The binder covers a surface of a SET domain-containing protein from the Bacteroidota/Chlorobiota group, where acidic side chains lie alongside aromatic rings and exposed backbone.

Target sequence: MQFRLKKSTIIDAGIGVFATSFIKKGDKLHTLFHENDVIWVSNEDYDKLDIPHELKENFSIKFEDGYSMPGDFNRISVGWYLNHSDTPNLHSDEDYEYYASRDIQPGEELFIDYEGL

Starting minibinder, 77 residues: SRELRKKLLKVAREALEEELSKLPFGQPRKMNIVREILFRLSDEFLPEGVEDEDIDYDEFRRRVREVGVEVIAEALQ

In silico complex, binder last:
Amino acid sequence: MQFRLKKSTIIDAGIGVFATSFIKKGDKLHTLFHENDVIWVSNEDYDKLDIPHELKENFSIKFEDGYSMPGDFNRISVGWYLNHSDTPNLHSDEDYEYYASRDIQPGEELFIDYEGL
Amino acid sequence: SRELRKKLLKVAREALEEELSKLPFGQPRKMNIVREILFRLSDEFLPEGVEDEDIDYDEFRRRVREVGVEVIAEALQ
Repeated sequence: MQFRLKKSTIIDAGIGVFATSFIKKGDKLHTLFHENDVIWVSNEDYDKLDIPHELKENFSIKFEDGYSMPGDFNRISVGWYLNHSDTPNLHSDEDYEYYASRDIQPGEELFIDYEGL
Repeated sequence: SRELRKKLLKVAREALEEELSKLPFGQPRKMNIVREILFRLSDEFLPEGVEDEDIDYDEFRRRVREVGVEVIAEALQ
């Protein structure tokens, strides 16, 4: 399953992730990320990273004791470009895998709920 | 609980919607600001065993706005 990165349908949200084919409700979007595309680092290790702040802060999820981030900021998986919606068309399970919450047509932008991360 | 944390994150983001809209940041960084605010307030509003009915949401919103001033100021430095 492949996705397209292009300008988000949300004003000032930069790049978004778009469906290139029909996605059936309940389908798993397992190709959003691959092995080592999401790693966890401590707050201390995060602060030591020699990565521009604009890049590091826009491609990470802050937790109380650390961050989830790309394993390599030169190889950022498409899933890191997912934008937020209060009415998302994707949802996650307990293992943070993503699924279609409804049928999704080719060309639709994919959204998640950032508060659920 | 995970559901309660999600609800408080949403309430916090909504309480700061105008302030966040003025920031020159993308959605992920704005959400990390909201997460930091909640983490600073966790001992106060999310002690172990807390339930939704135990939360004073008016006080939570007030504290979010108060702490939000500090966190946003730090993010802009």

All structures and binding effects here are computed predictions, not experimental findings. Each variant mutates the reference, meaning the best binder so far.

## Variant 1

Problem: Is R13Y enhancing, neutral or detrimental for affinity?

Solution: Neutral, by prediction. Arginine's salt bridges to target D86 and E115 give way to a tyrosine that only grazes E115. The contacts do not explain why this costs so little.

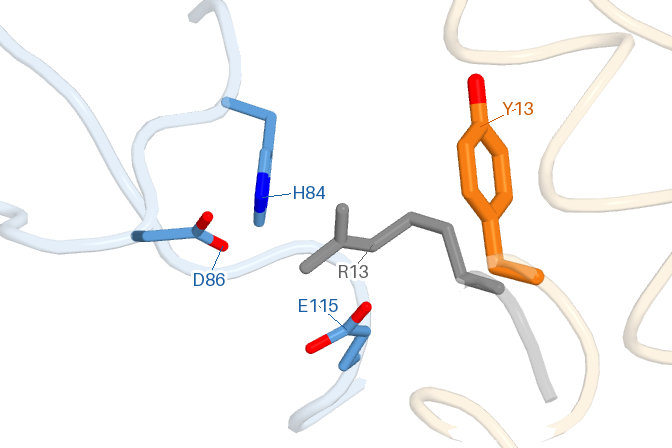
R13Y near target H84, D86 and E115, with the old side chain gray, the new one orange and target residues blue. These views use one predicted model apiece and draw its polar contacts as dashes; some don't hold up in repeat predictions, and the text doesn't count them.

## Variant 2

Problem: Could you tell me whether N32Y with R35Y improves affinity?

Solution: No, predicted affinity drops sharply. Binder N32 hydrogen-bonds to the target backbone at S60 and K62, and binder R35 at Y114 and L117. The variant cannot be placed reliably, perhaps because two bulky rings fit poorly so near the backbone.

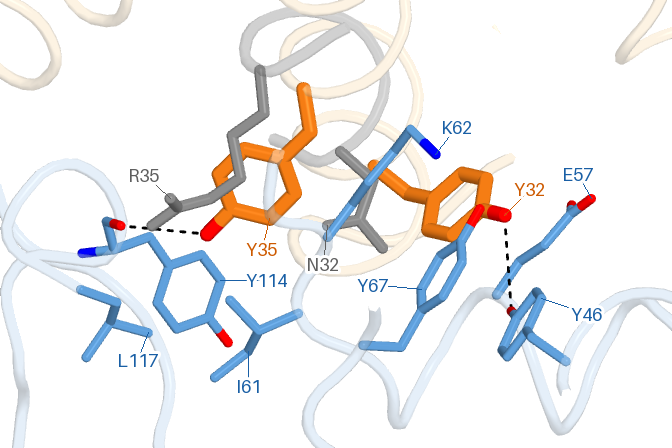
N32Y and R35Y near target I61, K62, Y114 and L117.

## Variant 3

Problem: Would R2Y with G26S outcompete the reference?

Solution: Plausibly not; they are modelled as evenly matched. Tyrosine keeps arginine's hydrogen bond to the target's G116 backbone. Serine adds one to target N58, but binder P28 stops resting against that residue, possibly offsetting the gain.

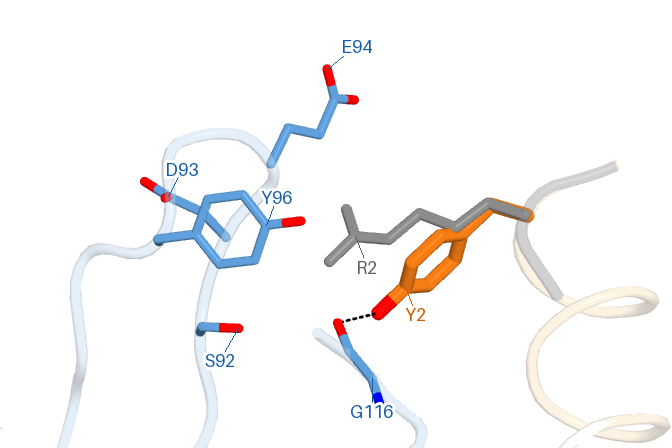
R2Y near target E94, Y96 and G116.

## Variant 4

Problem: Could you say whether R35D is favourable for binding?

Solution: No, it is predicted to be highly unfavourable, and no dependable complex emerges. Aspartate probably cannot replace arginine's hydrogen bonds to the backbone of target Y114 and L117, and it brings negative charge to an acidic surface.

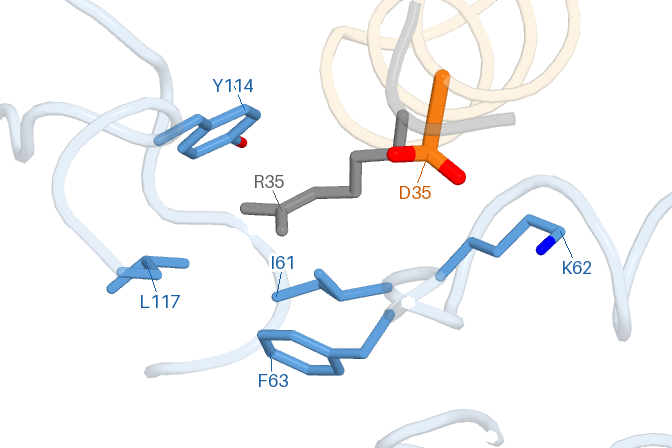
R35D near target K62, Y114 and L117.

## Variant 5

Problem: Is the variant with K6R and V69P the better binder?

Solution: Yes, it is predicted better and becomes the reference. Arginine keeps lysine's salt bridge to target D113, while binder position 69 makes no lasting target contact either way. Elsewhere, binder R5 and S42 gain hydrogen bonds to the target's L117 backbone and E64, respectively. Neither mutation can be credited alone.

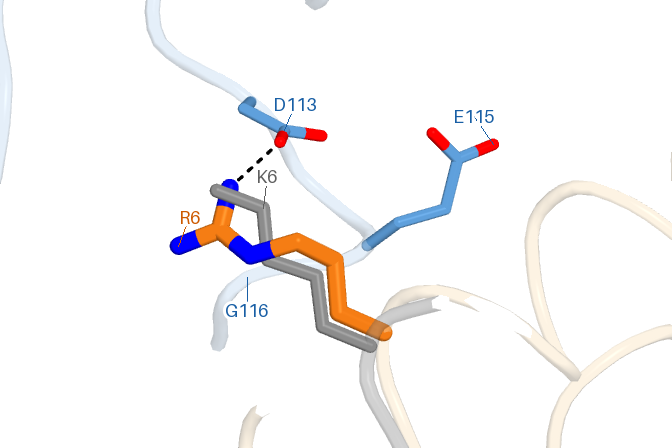
K6R near target D113, E115 and G116.

## Variant 6

Problem: How would you classify the joint effect of L9N, R13V and E36N on affinity?

Solution: Detrimental, by prediction. Binder N9 gains a hydrogen bond to the target's E115 backbone, but the other mutations remove salt bridges to target D86, E115 and K62. Since R13Y is tolerated, losing that arginine's bridges is unlikely to be the whole cause.

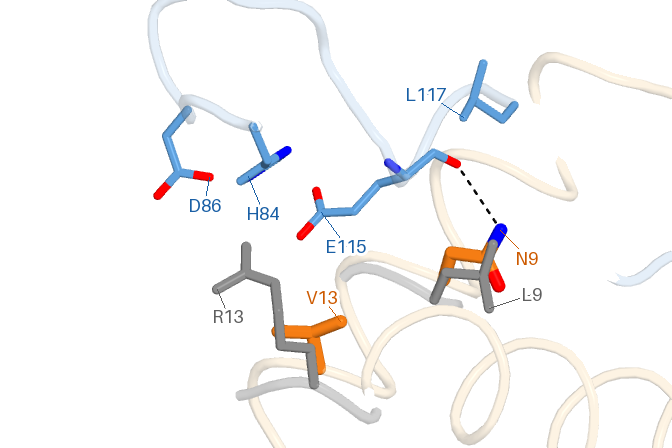
L9N and R13V near target D86, E115 and L117.

## Variant 7

Problem: Would G26I, P28L and L76A together outcompete the reference?

Solution: Yes, the predictions suggest so, and all three carry forward. Isoleucine rests against target N58, which glycine hardly reaches. Leucine 28 keeps proline's contact with target Y114 and trades N58 for W80, plausibly burying more nonpolar surface. Binder position 76 has no stable target contact, and the individual contributions remain unresolved.

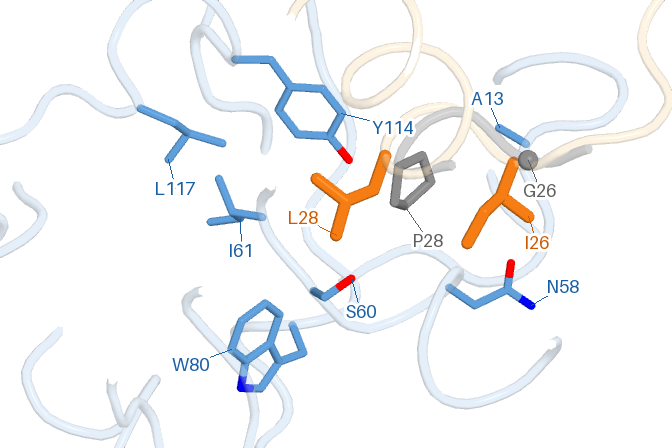
G26I and P28L near target N58, W80 and Y114.

## Variant 8

Problem: Are L9W, K10E and F39V a favourable combination?

Solution: No, predicted binding is much weaker. Glutamate gives up lysine's salt bridge to target D86 and sits near the like charge of E115. Valine loses phenylalanine's contact with target F63, while tryptophan, like leucine, lies against E115. Repulsion and reduced packing may both contribute.

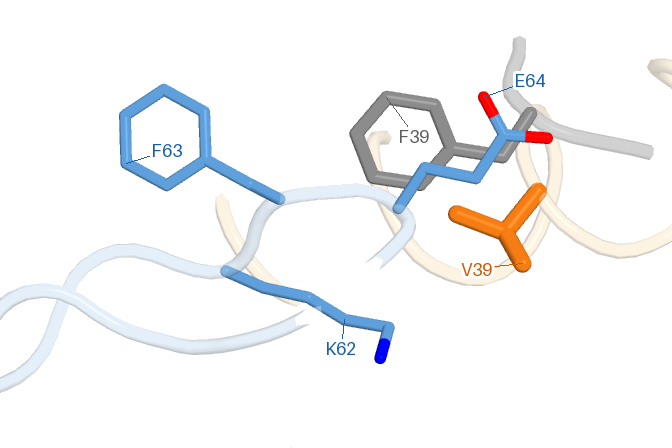
F39V near target K62, F63 and E64.

## Variant 9

Problem: Do K10I and M31K make a better binder?

Solution: No, it is predicted far worse. Isoleucine cannot form the salt bridge to target D86. Lysine 31 keeps methionine's contact with target Y114 and trades E115 for L117, but finds no salt bridge, so its charge may be poorly accommodated. Either mutation could be responsible.

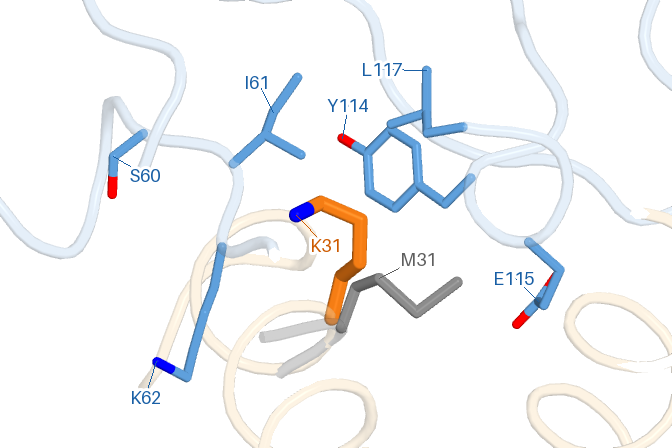
M31K near target Y114, E115 and L117.

## Variant 10

Problem: Are E14Q, L28F and E36T together enhancing, neutral or detrimental?

Solution: Strongly detrimental to computed affinity. Glutamine removes a like charge near target D86, and phenylalanine adds contacts with target S60 and I61. However, target K62 loses its salt bridge to binder position 36 and its backbone bond to binder R35. The larger ring may displace neighbouring side chains, though its effect is not isolated.

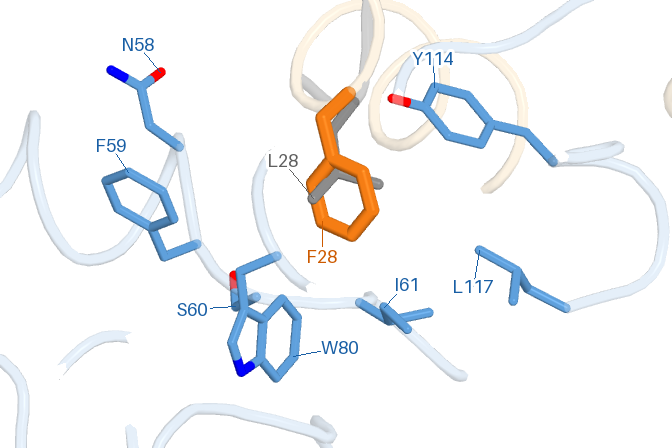
L28F near target S60, I61, W80 and Y114.

## Variant 11

Problem: Can you tell me whether R35Q improves affinity?

Solution: No, expected affinity drops. In this reference, arginine hydrogen-bonds to the backbone of target K62 and L117, whereas glutamine merely brushes K62. Together with R35D, this suggests that arginine's reach and positive charge matter here.

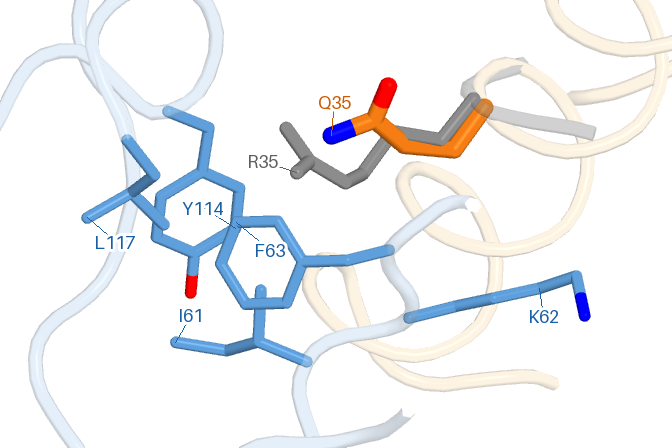
R35Q near target K62, Y114 and L117.

## Variant 12

Problem: Would R2W outcompete the reference?

Solution: Plausibly not; their predicted binding is about equal. Arginine's hydrogen bond to target Y96 is exchanged for ring contact with target G116. As with tyrosine, this end of the helix appears tolerant.

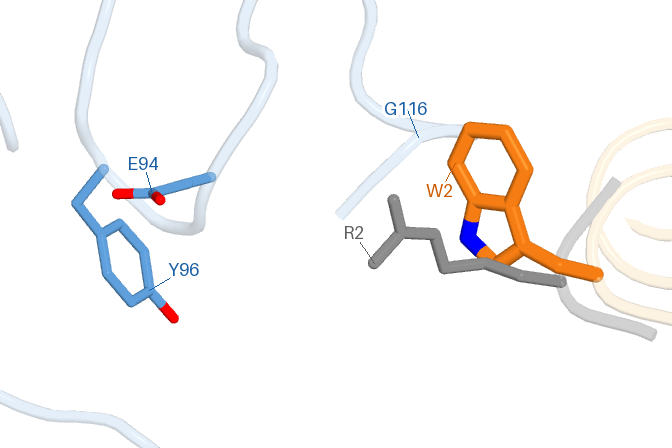
R2W near target E94, Y96 and G116.

## Variant 13

Problem: May I ask whether L28D favours binding?

Solution: No, it is computed to be very unfavourable. Aspartate hydrogen-bonds to target Y114 but loses leucine's contact with W80, and binder R35 loses its bonds to the target backbone. New hydrogen bonds probably cannot repay the cost of taking a charge out of water beside aromatic rings.

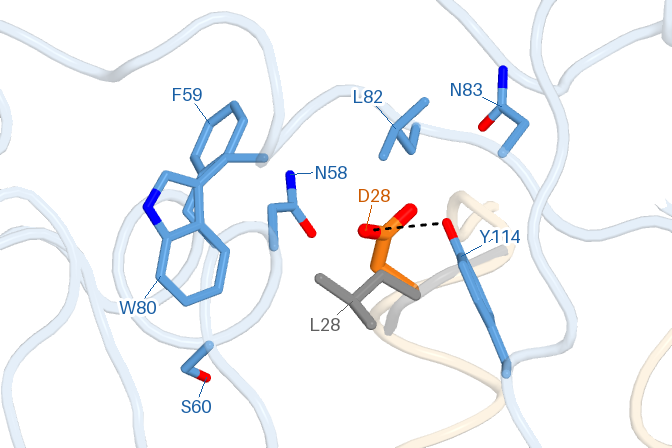
L28D near target N58, W80 and Y114.

## Variant 14

Problem: Is the M31H variant the better binder?

Solution: Yes, it is predicted better and becomes the reference. Methionine lies against target Y114 and E115. Histidine keeps the Y114 contact and adds a hydrogen bond to its backbone, a pairing of shape and polarity that plausibly explains the gain.

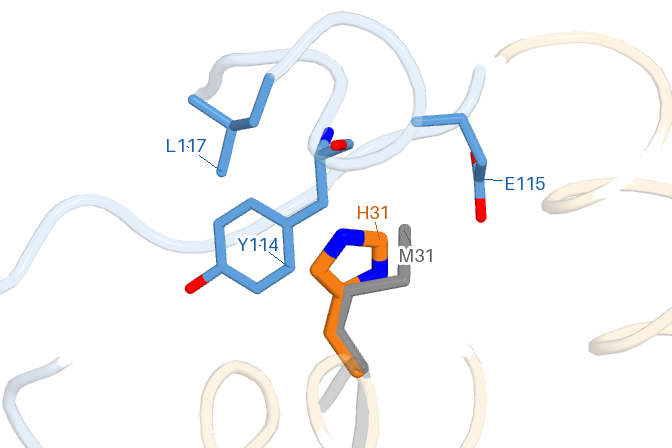
M31H near target Y114, E115 and L117.

## Variant 15

Problem: How would you classify the effect of L28N on affinity?

Solution: Detrimental, as modelled. Asparagine bonds to the backbone of target N58 and S60 but gives up leucine's contact with W80, while binder H31 loses its bond to target Y114. Even an uncharged polar group seems a poor substitute for leucine.

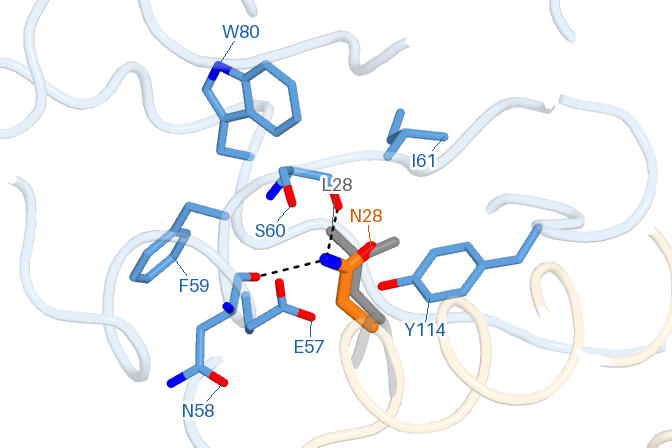
L28N near target N58, S60, W80 and Y114.

## Variant 16

Problem: Does F25Y improve affinity?

Solution: No, predicted affinity is steady. Either ring in this binder loop only skims target D12, so the added hydroxyl appears to have little to do. A new hydrogen bond from binder R13 to target H84 brings no evident advantage.

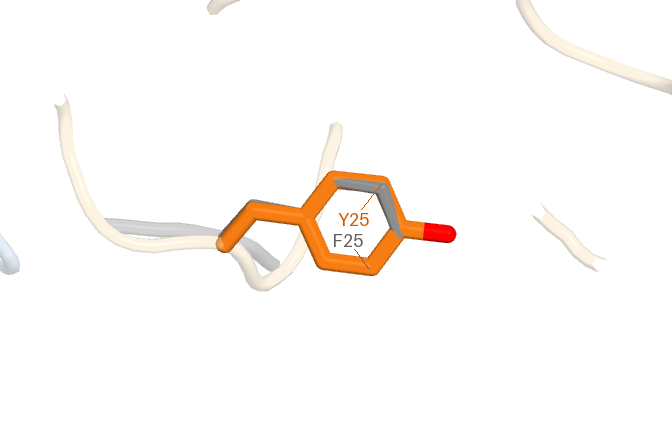
F25Y, with no target residue close enough to be drawn.

## Variant 17

Problem: Would R5W, R6K and F39Y together outcompete the reference?

Solution: Plausibly not; they are predicted to be evenly matched. Tryptophan loses the bond to the target's L117 backbone, and lysine the salt bridge to target D113. Tyrosine preserves phenylalanine's packing and bonds to the backbone of target E64, although binder S42 lets go of that residue. Gains and losses may cancel.

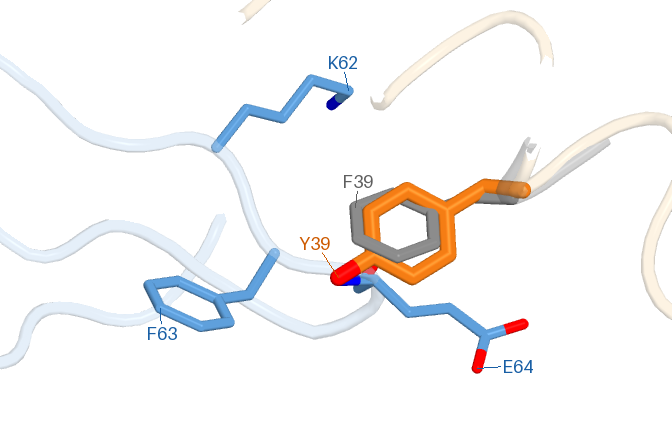
F39Y near target K62, F63 and E64.

## Variant 18

Problem: Are K10R, I26S and N32P together favourable for binding?

Solution: No, they are predicted to be severely unfavourable. The original residues engage target D86, N58 and the S60 and K62 backbone, but the variant has no trustworthy bound structure. Proline is a plausible culprit, since it disrupts helices and lacks asparagine's hydrogen-bonding side chain, though the other mutations may contribute.

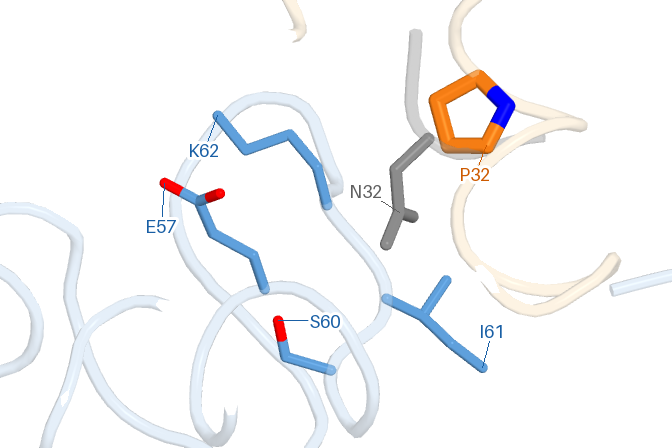
N32P near target E57, S60, I61 and K62.

## What the target wants

The best design carries K6R, G26I, P28L, M31H, V69P and L76A, and is predicted to bind far better than the start.

Final sequence: SRELRRKLLKVAREALEEELSKLPFIQLRKHNIVREILFRLSDEFLPEGVEDEDIDYDEFRRRVREVGPEVIAEAAQ

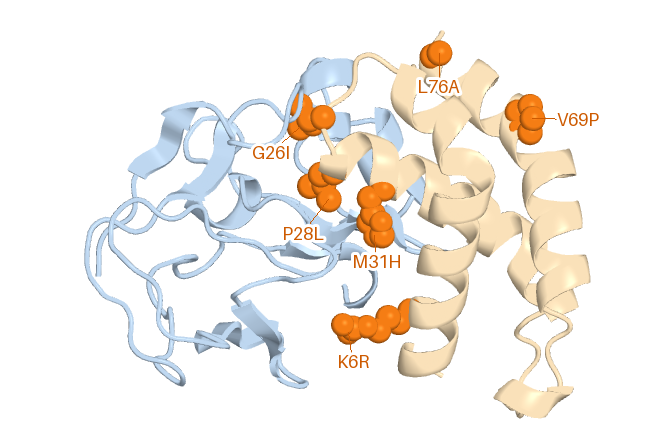
The whole final complex, with the target pale blue, the binder pale orange and side chains that differ from the start as orange spheres.

The predictions favour an interface centred on the binder's second helix. Single mutations support leucine at 28 against target W80 and Y114, histidine at 31 bonding to the target's Y114 backbone, and arginine at 35 reaching the target backbone at K62.

Combined mutations suggest, less firmly, keeping binder K10 paired with target D86, binder E36 paired with target K62, asparagine at 32 for backbone bonds, and an aromatic ring at 39 against target F63. Binder positions 2, 13 and 25 tolerate the aromatic replacements tried.

The predictions disfavour small polar or acidic side chains at 28 and shorter replacements for arginine at 35. They also suggest caution with phenylalanine at 28, lysine at 31, tyrosine or proline at 32, and negative charge at 10.